Substitutions in a minibinder against an L7Ae family protein

The target is a ribosomal protein L7Ae family protein from Candidatus Cloacimonadota.

Target sequence: MNPKILTLMQFARKAGKLVSGFNACERAIDKKDIFLLILALDSSERTREKMKKMAANSGISTSVIETGSQAEISSALGLPLTGVFGIKDKNFAGKIMEYWLSDTERRRH

Starting binder: SEEEELERFKRDMERFMRNVRREYERYKRENGASEEEDREFDQLMEDFRELYDSLLEEYRRRLRQ

All structures and binding effects described here were computed, not measured.

The starting binder was the first template, meaning the best design so far. Step 1 made L44I and E50Q in its second helix, where Leu44 lay against the target's Lys4 and Tyr99, and Glu50 formed a salt bridge with target Lys95. The target was predicted to find this variant a far looser partner. Ile44 kept only Lys4, and Gln50 just grazed Lys95. Branching nearer the backbone and losing a charge may both have mattered.

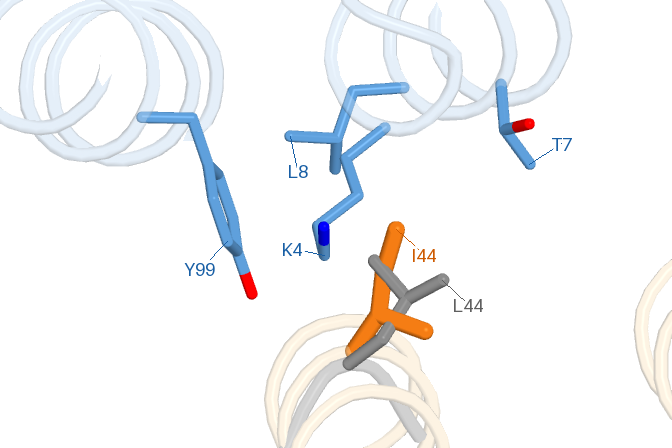
L44I beside target Lys4, Thr7, Leu8 and Tyr99, with the old side chain gray, the new one orange and target residues blue. Dashes in these pictures mark polar contacts in a single prediction; only those that persist from model to model count as bonds in the text.

Step 2 combined E40Y and Q43N. The binder's Glu40 had paired with target Lys4, while Gln43 only brushed target Tyr99. By the model's reckoning, the variant was a much weaker binder than the template. It could not be placed reliably, but tyrosine cannot form a salt bridge, making the lost pairing a plausible cause.

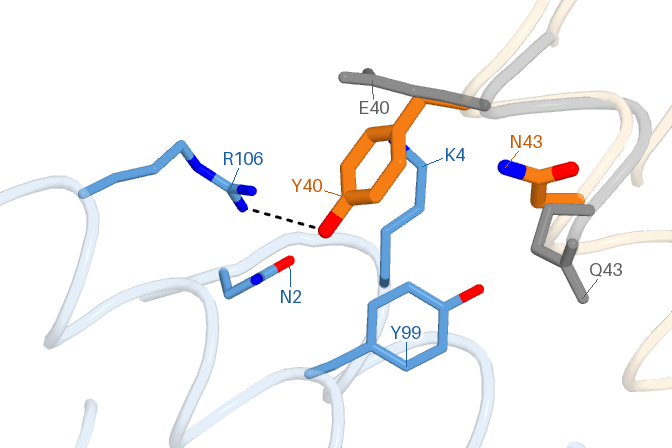
E40Y and Q43N with target Asn2, Lys4, Tyr99 and Arg106.

Step 3 paired L44S with L55I, replacing the leucine against target Lys4 and Tyr99 and the one against target Lys17 and Phe92. Predicted affinity was far lower than the template's. The binding position was uncertain. Serine offers little nonpolar surface, and isoleucine may not fit where leucine did.

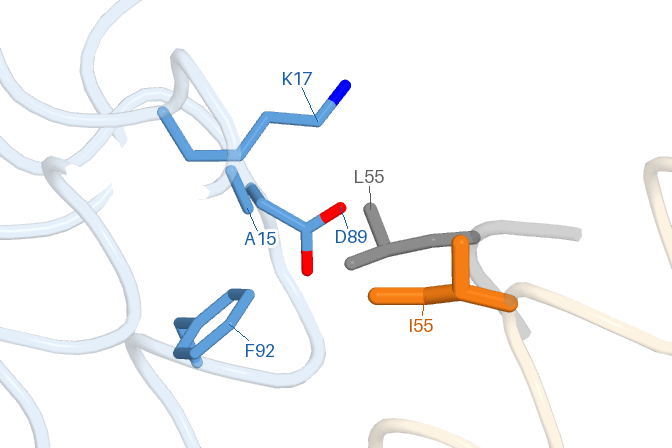
L55I with target Ala15, Lys17, Asp89 and Phe92.

Step 4 introduced D47M and L55D. The binder's Asp47 had made a salt bridge to target Lys95 and a hydrogen bond to Tyr99, and Leu55 had rested on target Lys17 and Phe92. The modelled complex seemed much more loosely bound. The binder sat differently, with Asp55 pairing with target Lys4 and Met47 skimming Thr7. Swapping charged and nonpolar character at both sites probably spoiled the original fit.

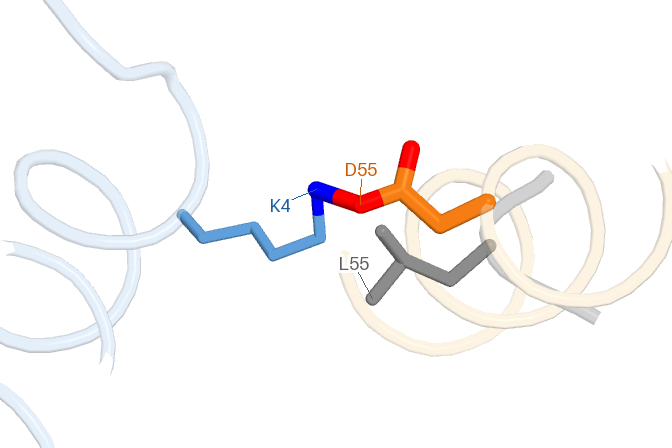
L55D with target Lys4, the old binder laid onto the new pose.

Step 5 tried F16L and L44V. Phe16, in the binder's first helix, had covered target Thr7, Gln10 and Phe11, and Leu44 had met target Lys4 and Tyr99. The predicted complex was likely far looser than with the template. No dependable arrangement emerged. Both replacements were smaller, which may have left gaps under both helices.

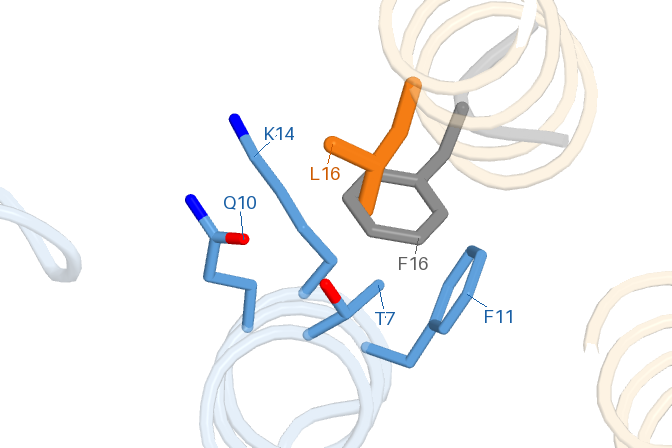
F16L with target Thr7, Gln10, Phe11 and Lys14.

Step 6 made M13Y and F16Y. The binder's Met13 had touched target Phe11, Lys14 and Ala15, alongside Phe16 on Thr7, Gln10 and Phe11. The target was expected to hold this variant far more loosely. Tyr13 reached only target Phe11, Tyr16 reached only Lys14, and the binder's Met17 lost Phe11. The added bulk and hydroxyl groups apparently disturbed the first helix's close packing.

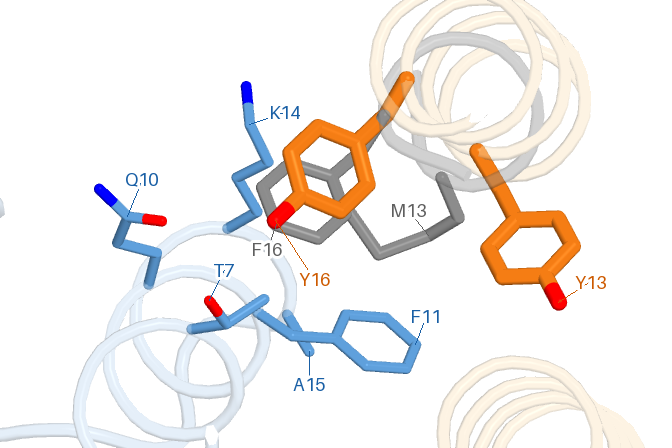
F16Y and M13Y with target Thr7, Gln10, Phe11, Lys14 and Ala15.

Step 7 combined L55Y and E58S. Both old residues had contacted target Lys17, Leu55 also touching Phe92 and Glu58 forming a salt bridge despite the like-charged target Asp89 nearby. The model rated the variant a much weaker binder, and gave it no trustworthy placement. Tyrosine may have been too large, and serine could not replace the charge.

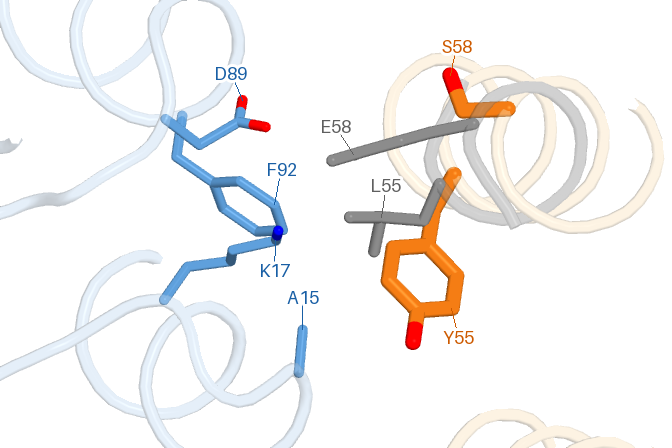
L55Y and E58S with target Ala15, Lys17, Asp89 and Phe92.

Step 8 brought E50A and Y52I. The binder's Glu50 had paired with target Lys95, and Tyr52 lay at the fringe of target Phe11. Computed affinity fell far below the template's, and the docking was unresolved. As in step 1, the Glu50 salt bridge had been removed, although losing the tyrosine could also have affected the binder's own fold.

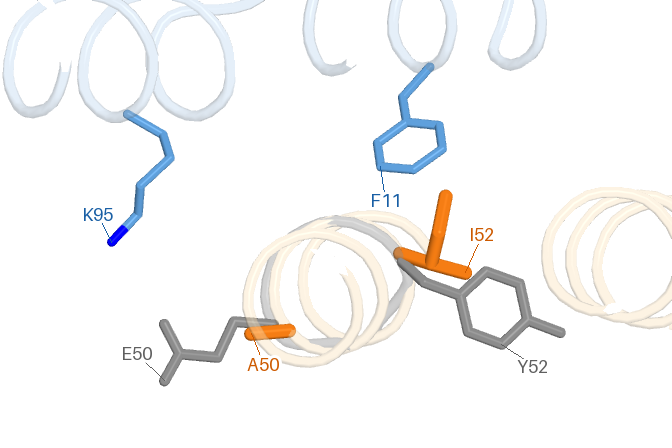
E50A and Y52I with target Phe11 and Lys95.

Step 9 introduced M17I and Q43K. The binder's Met17 had rested on target Phe11, and Gln43 had made slight contact with Tyr99. The modelled complex seemed more tightly bound, and this variant became the template. Ile17 kept Phe11, while Lys43 formed a salt bridge to target Glu98, though it also approached the positive Lys95. The binder's Val20 took over target Thr7 from Phe16, and Asp47 came near the like-charged Glu98. The new bridge may have helped, but the two substitutions were not tested separately.

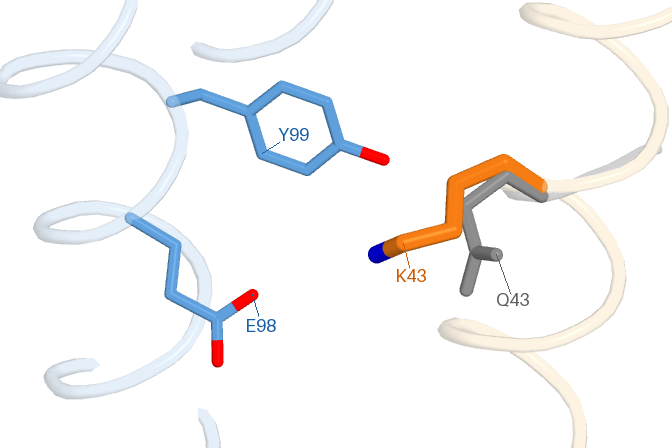
Q43K with target Glu98 and Tyr99.

Step 10 made E50P and E58R, replacing the glutamates paired with target Lys95 and Lys17. The predicted complex was likely far looser than with the new template. Its geometry was uncertain. Proline tends to break a helix, and arginine would face a positive lysine, probably outweighing any attraction to target Asp89.

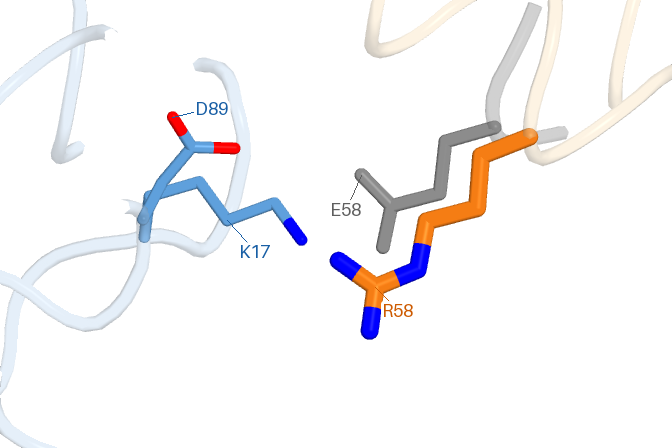
E58R with target Lys17 and Asp89, the variant laid onto the earlier design's pose.

Step 11 tried L44M and D47N. Both old residues had touched target Tyr99, with Leu44 also on Lys4 and Asp47 salt-bridged to Lys95. The target was predicted to find this a looser partner, though the drop was less severe than the earlier ones. Met44 held only Lys4. Asn47 hydrogen-bonded to Lys95 and Tyr99 but lacked the charge, and the binder's Lys43 lost its bridge to target Glu98. These conservative replacements seemingly preserved only part of the network.

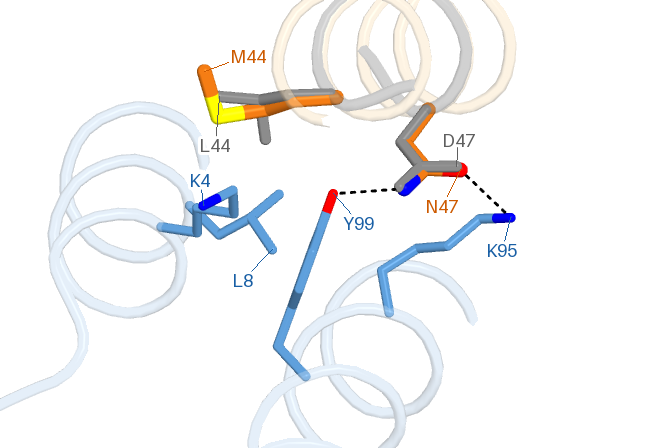
D47N and L44M with target Lys4, Leu8, Lys95 and Tyr99.

Step 12 paired L44N with E50K, at the leucine against target Lys4 and Tyr99 and the glutamate bridging to Lys95. By the model's reckoning, the variant bound far more weakly than the template. No reliable complex was obtained. Asparagine put a polar group in a packing position, and lysine presumably turned attraction into repulsion.

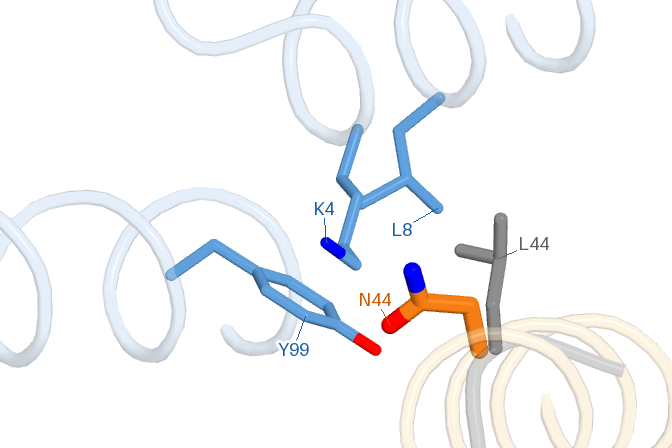
L44N with target Lys4, Leu8 and Tyr99, the variant laid onto the earlier design's pose.

Step 13 combined M13F and L51I. The binder's Met13 had spanned target Phe11, Lys14 and Ala15, and Leu51 sat among target Phe11, Asn91, Phe92 and Lys95. Predicted affinity was much lower. Ile51 retained all four neighbours, but Phe13 kept only Phe11, and the binder's Ile17, Val20 and Leu55 lost target Phe11, Thr7 and Ala15, respectively. Together with step 6, this suggested that a ring at position 13 fitted poorly, without clearing L51I of blame.

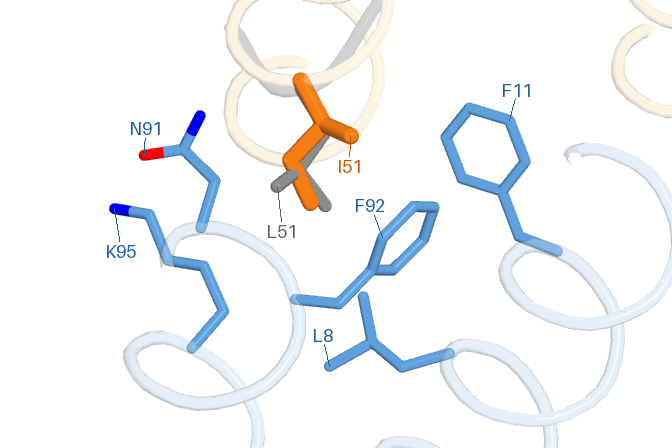
L51I with target Leu8, Phe11, Asn91, Phe92 and Lys95.

Step 14 made L44E and F48A. Leu44 had contacted target Lys4 and Tyr99, while Phe48, one helical turn along, covered target Thr7, Leu8 and Phe11. The modelled complex seemed far more loosely bound, with no well-defined position for the binder. The pair removed much nonpolar surface, which a possible attraction to Lys4 apparently could not offset.

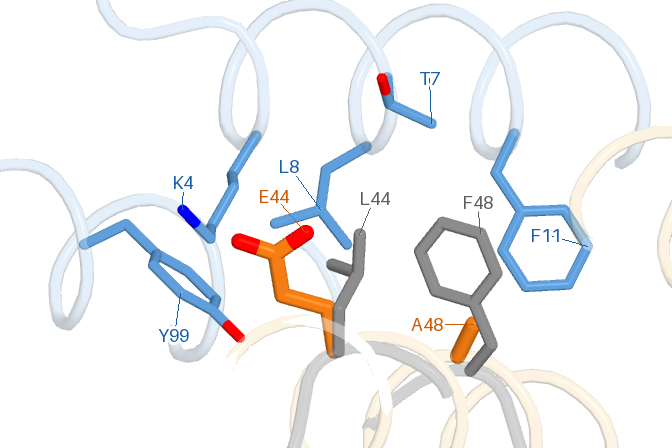
F48A and L44E with target Lys4, Thr7, Leu8, Phe11 and Tyr99, the variant laid onto the earlier design's pose.

Step 15 introduced F16M and F48W. In this template Phe16 touched target Gln10, Phe11 and Lys14, and Phe48 touched Thr7, Leu8 and Phe11. The predicted complex was likely much looser. Met16 kept its neighbours, but Trp48 met only Phe11. The binder's Leu44 gained target Leu8 and a backbone hydrogen bond to Tyr99, while Met13 lost target Ala15 and Leu51 lost Phe11. The larger ring may have wedged the surfaces apart.

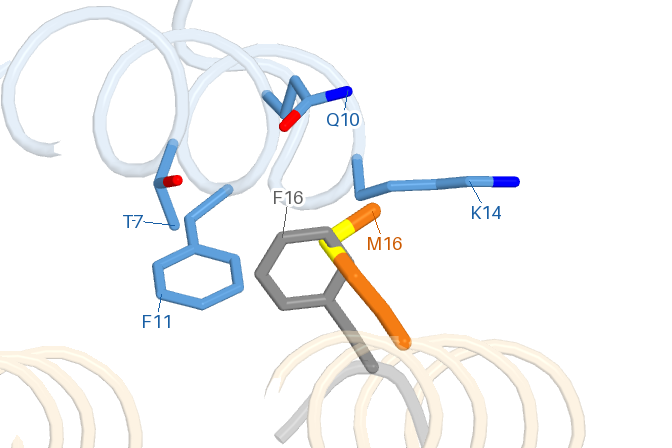
F16M with target Thr7, Gln10, Phe11 and Lys14.

Step 16 paired F16M with E40R, replacing the ring on target Gln10, Phe11 and Lys14 and the acid paired with Lys4. The target was expected to find this variant a far looser partner. Its placement was unreliable. Arginine probably repelled Lys4, but F16M, present in two consecutive losses, was also suspect.

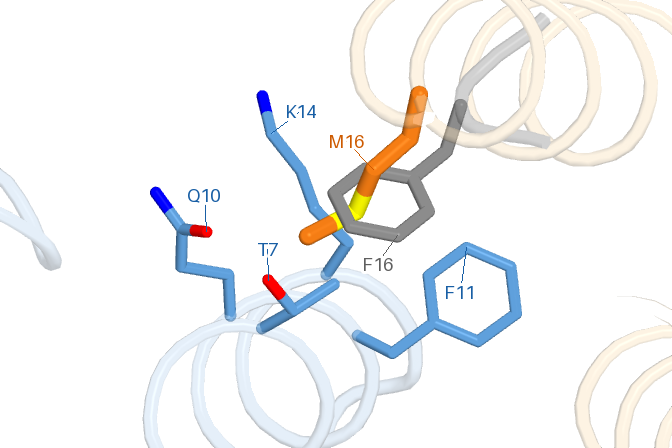
F16M beside target Thr7, Gln10, Phe11 and Lys14.

Step 17 made F9Y and F48M. The binder's Phe9 by now only grazed target Ala15, while Phe48 lay on Thr7, Leu8 and Phe11. The model rated the variant a stronger binder than the template, and both substitutions were kept. Tyr9 settled against Ala15 and hydrogen-bonded to its backbone. Met48 touched only Phe11, but the binder's Phe16 regained target Thr7 and Leu44 reached Leu8, while Met13 lost Lys14. The new hydroxyl may have anchored the first helix, and flexible methionine may have suited a space that alanine underfilled and tryptophan crowded. Their separate contributions remained unknown.

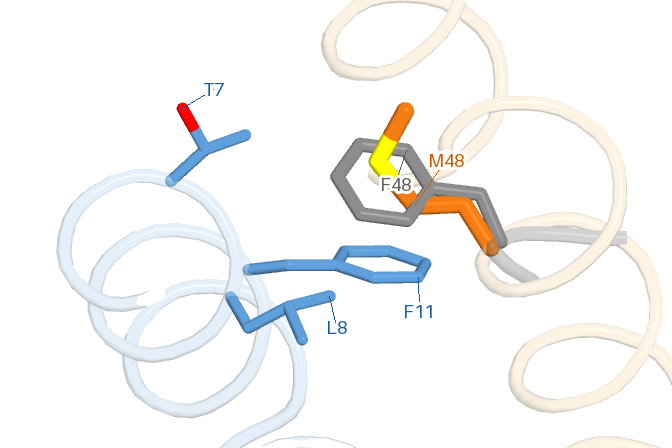
F48M with target Thr7, Leu8 and Phe11.

This variant was the best overall, carrying F9Y, M17I, Q43K and F48M. It was predicted to bind better than the start, with a confidently modelled interface.

Final binder: SEEEELERYKRDMERFIRNVRREYERYKRENGASEEEDREFDKLMEDMRELYDSLLEEYRRRLRQ

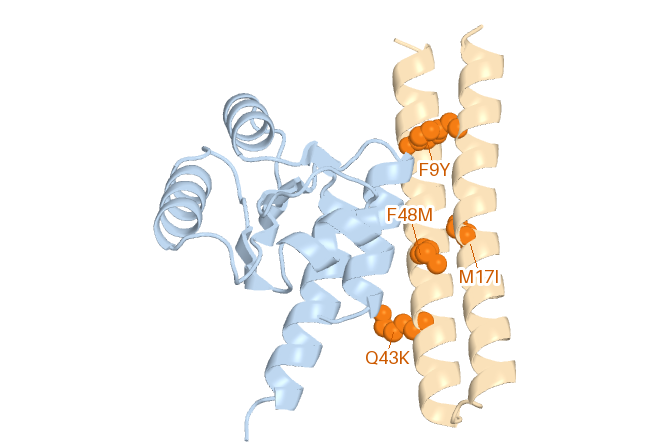
The final complex, with the target pale blue, the binder pale orange and side chains that differ from the start as orange spheres.

The predictions favored a nonpolar centre around target Phe11, supplied by the binder's Met13, Phe16, Ile17, Met48 and Leu51. Beside it, they favored leucine at binder position 44, against target Lys4 and Leu8, and at 55, against Ala15, Lys17 and Phe92. Around the rim, they favored acids facing the target's lysines: Glu40 for Lys4 (and Arg106), Asp47 and Glu50 for Lys95, and Glu58 for Lys17. The best design also offered a lysine at 43 to target Glu98 and a tyrosine hydroxyl at 9 to the backbone of target Ala15.

The changes to avoid, by these predictions, were neutralizing or reversing those acids, replacing Phe16, Leu44 or Leu55, putting a ring at 13, and making 48 very small or very large. Since every step changed two residues, these preferences remained inferences from pairs.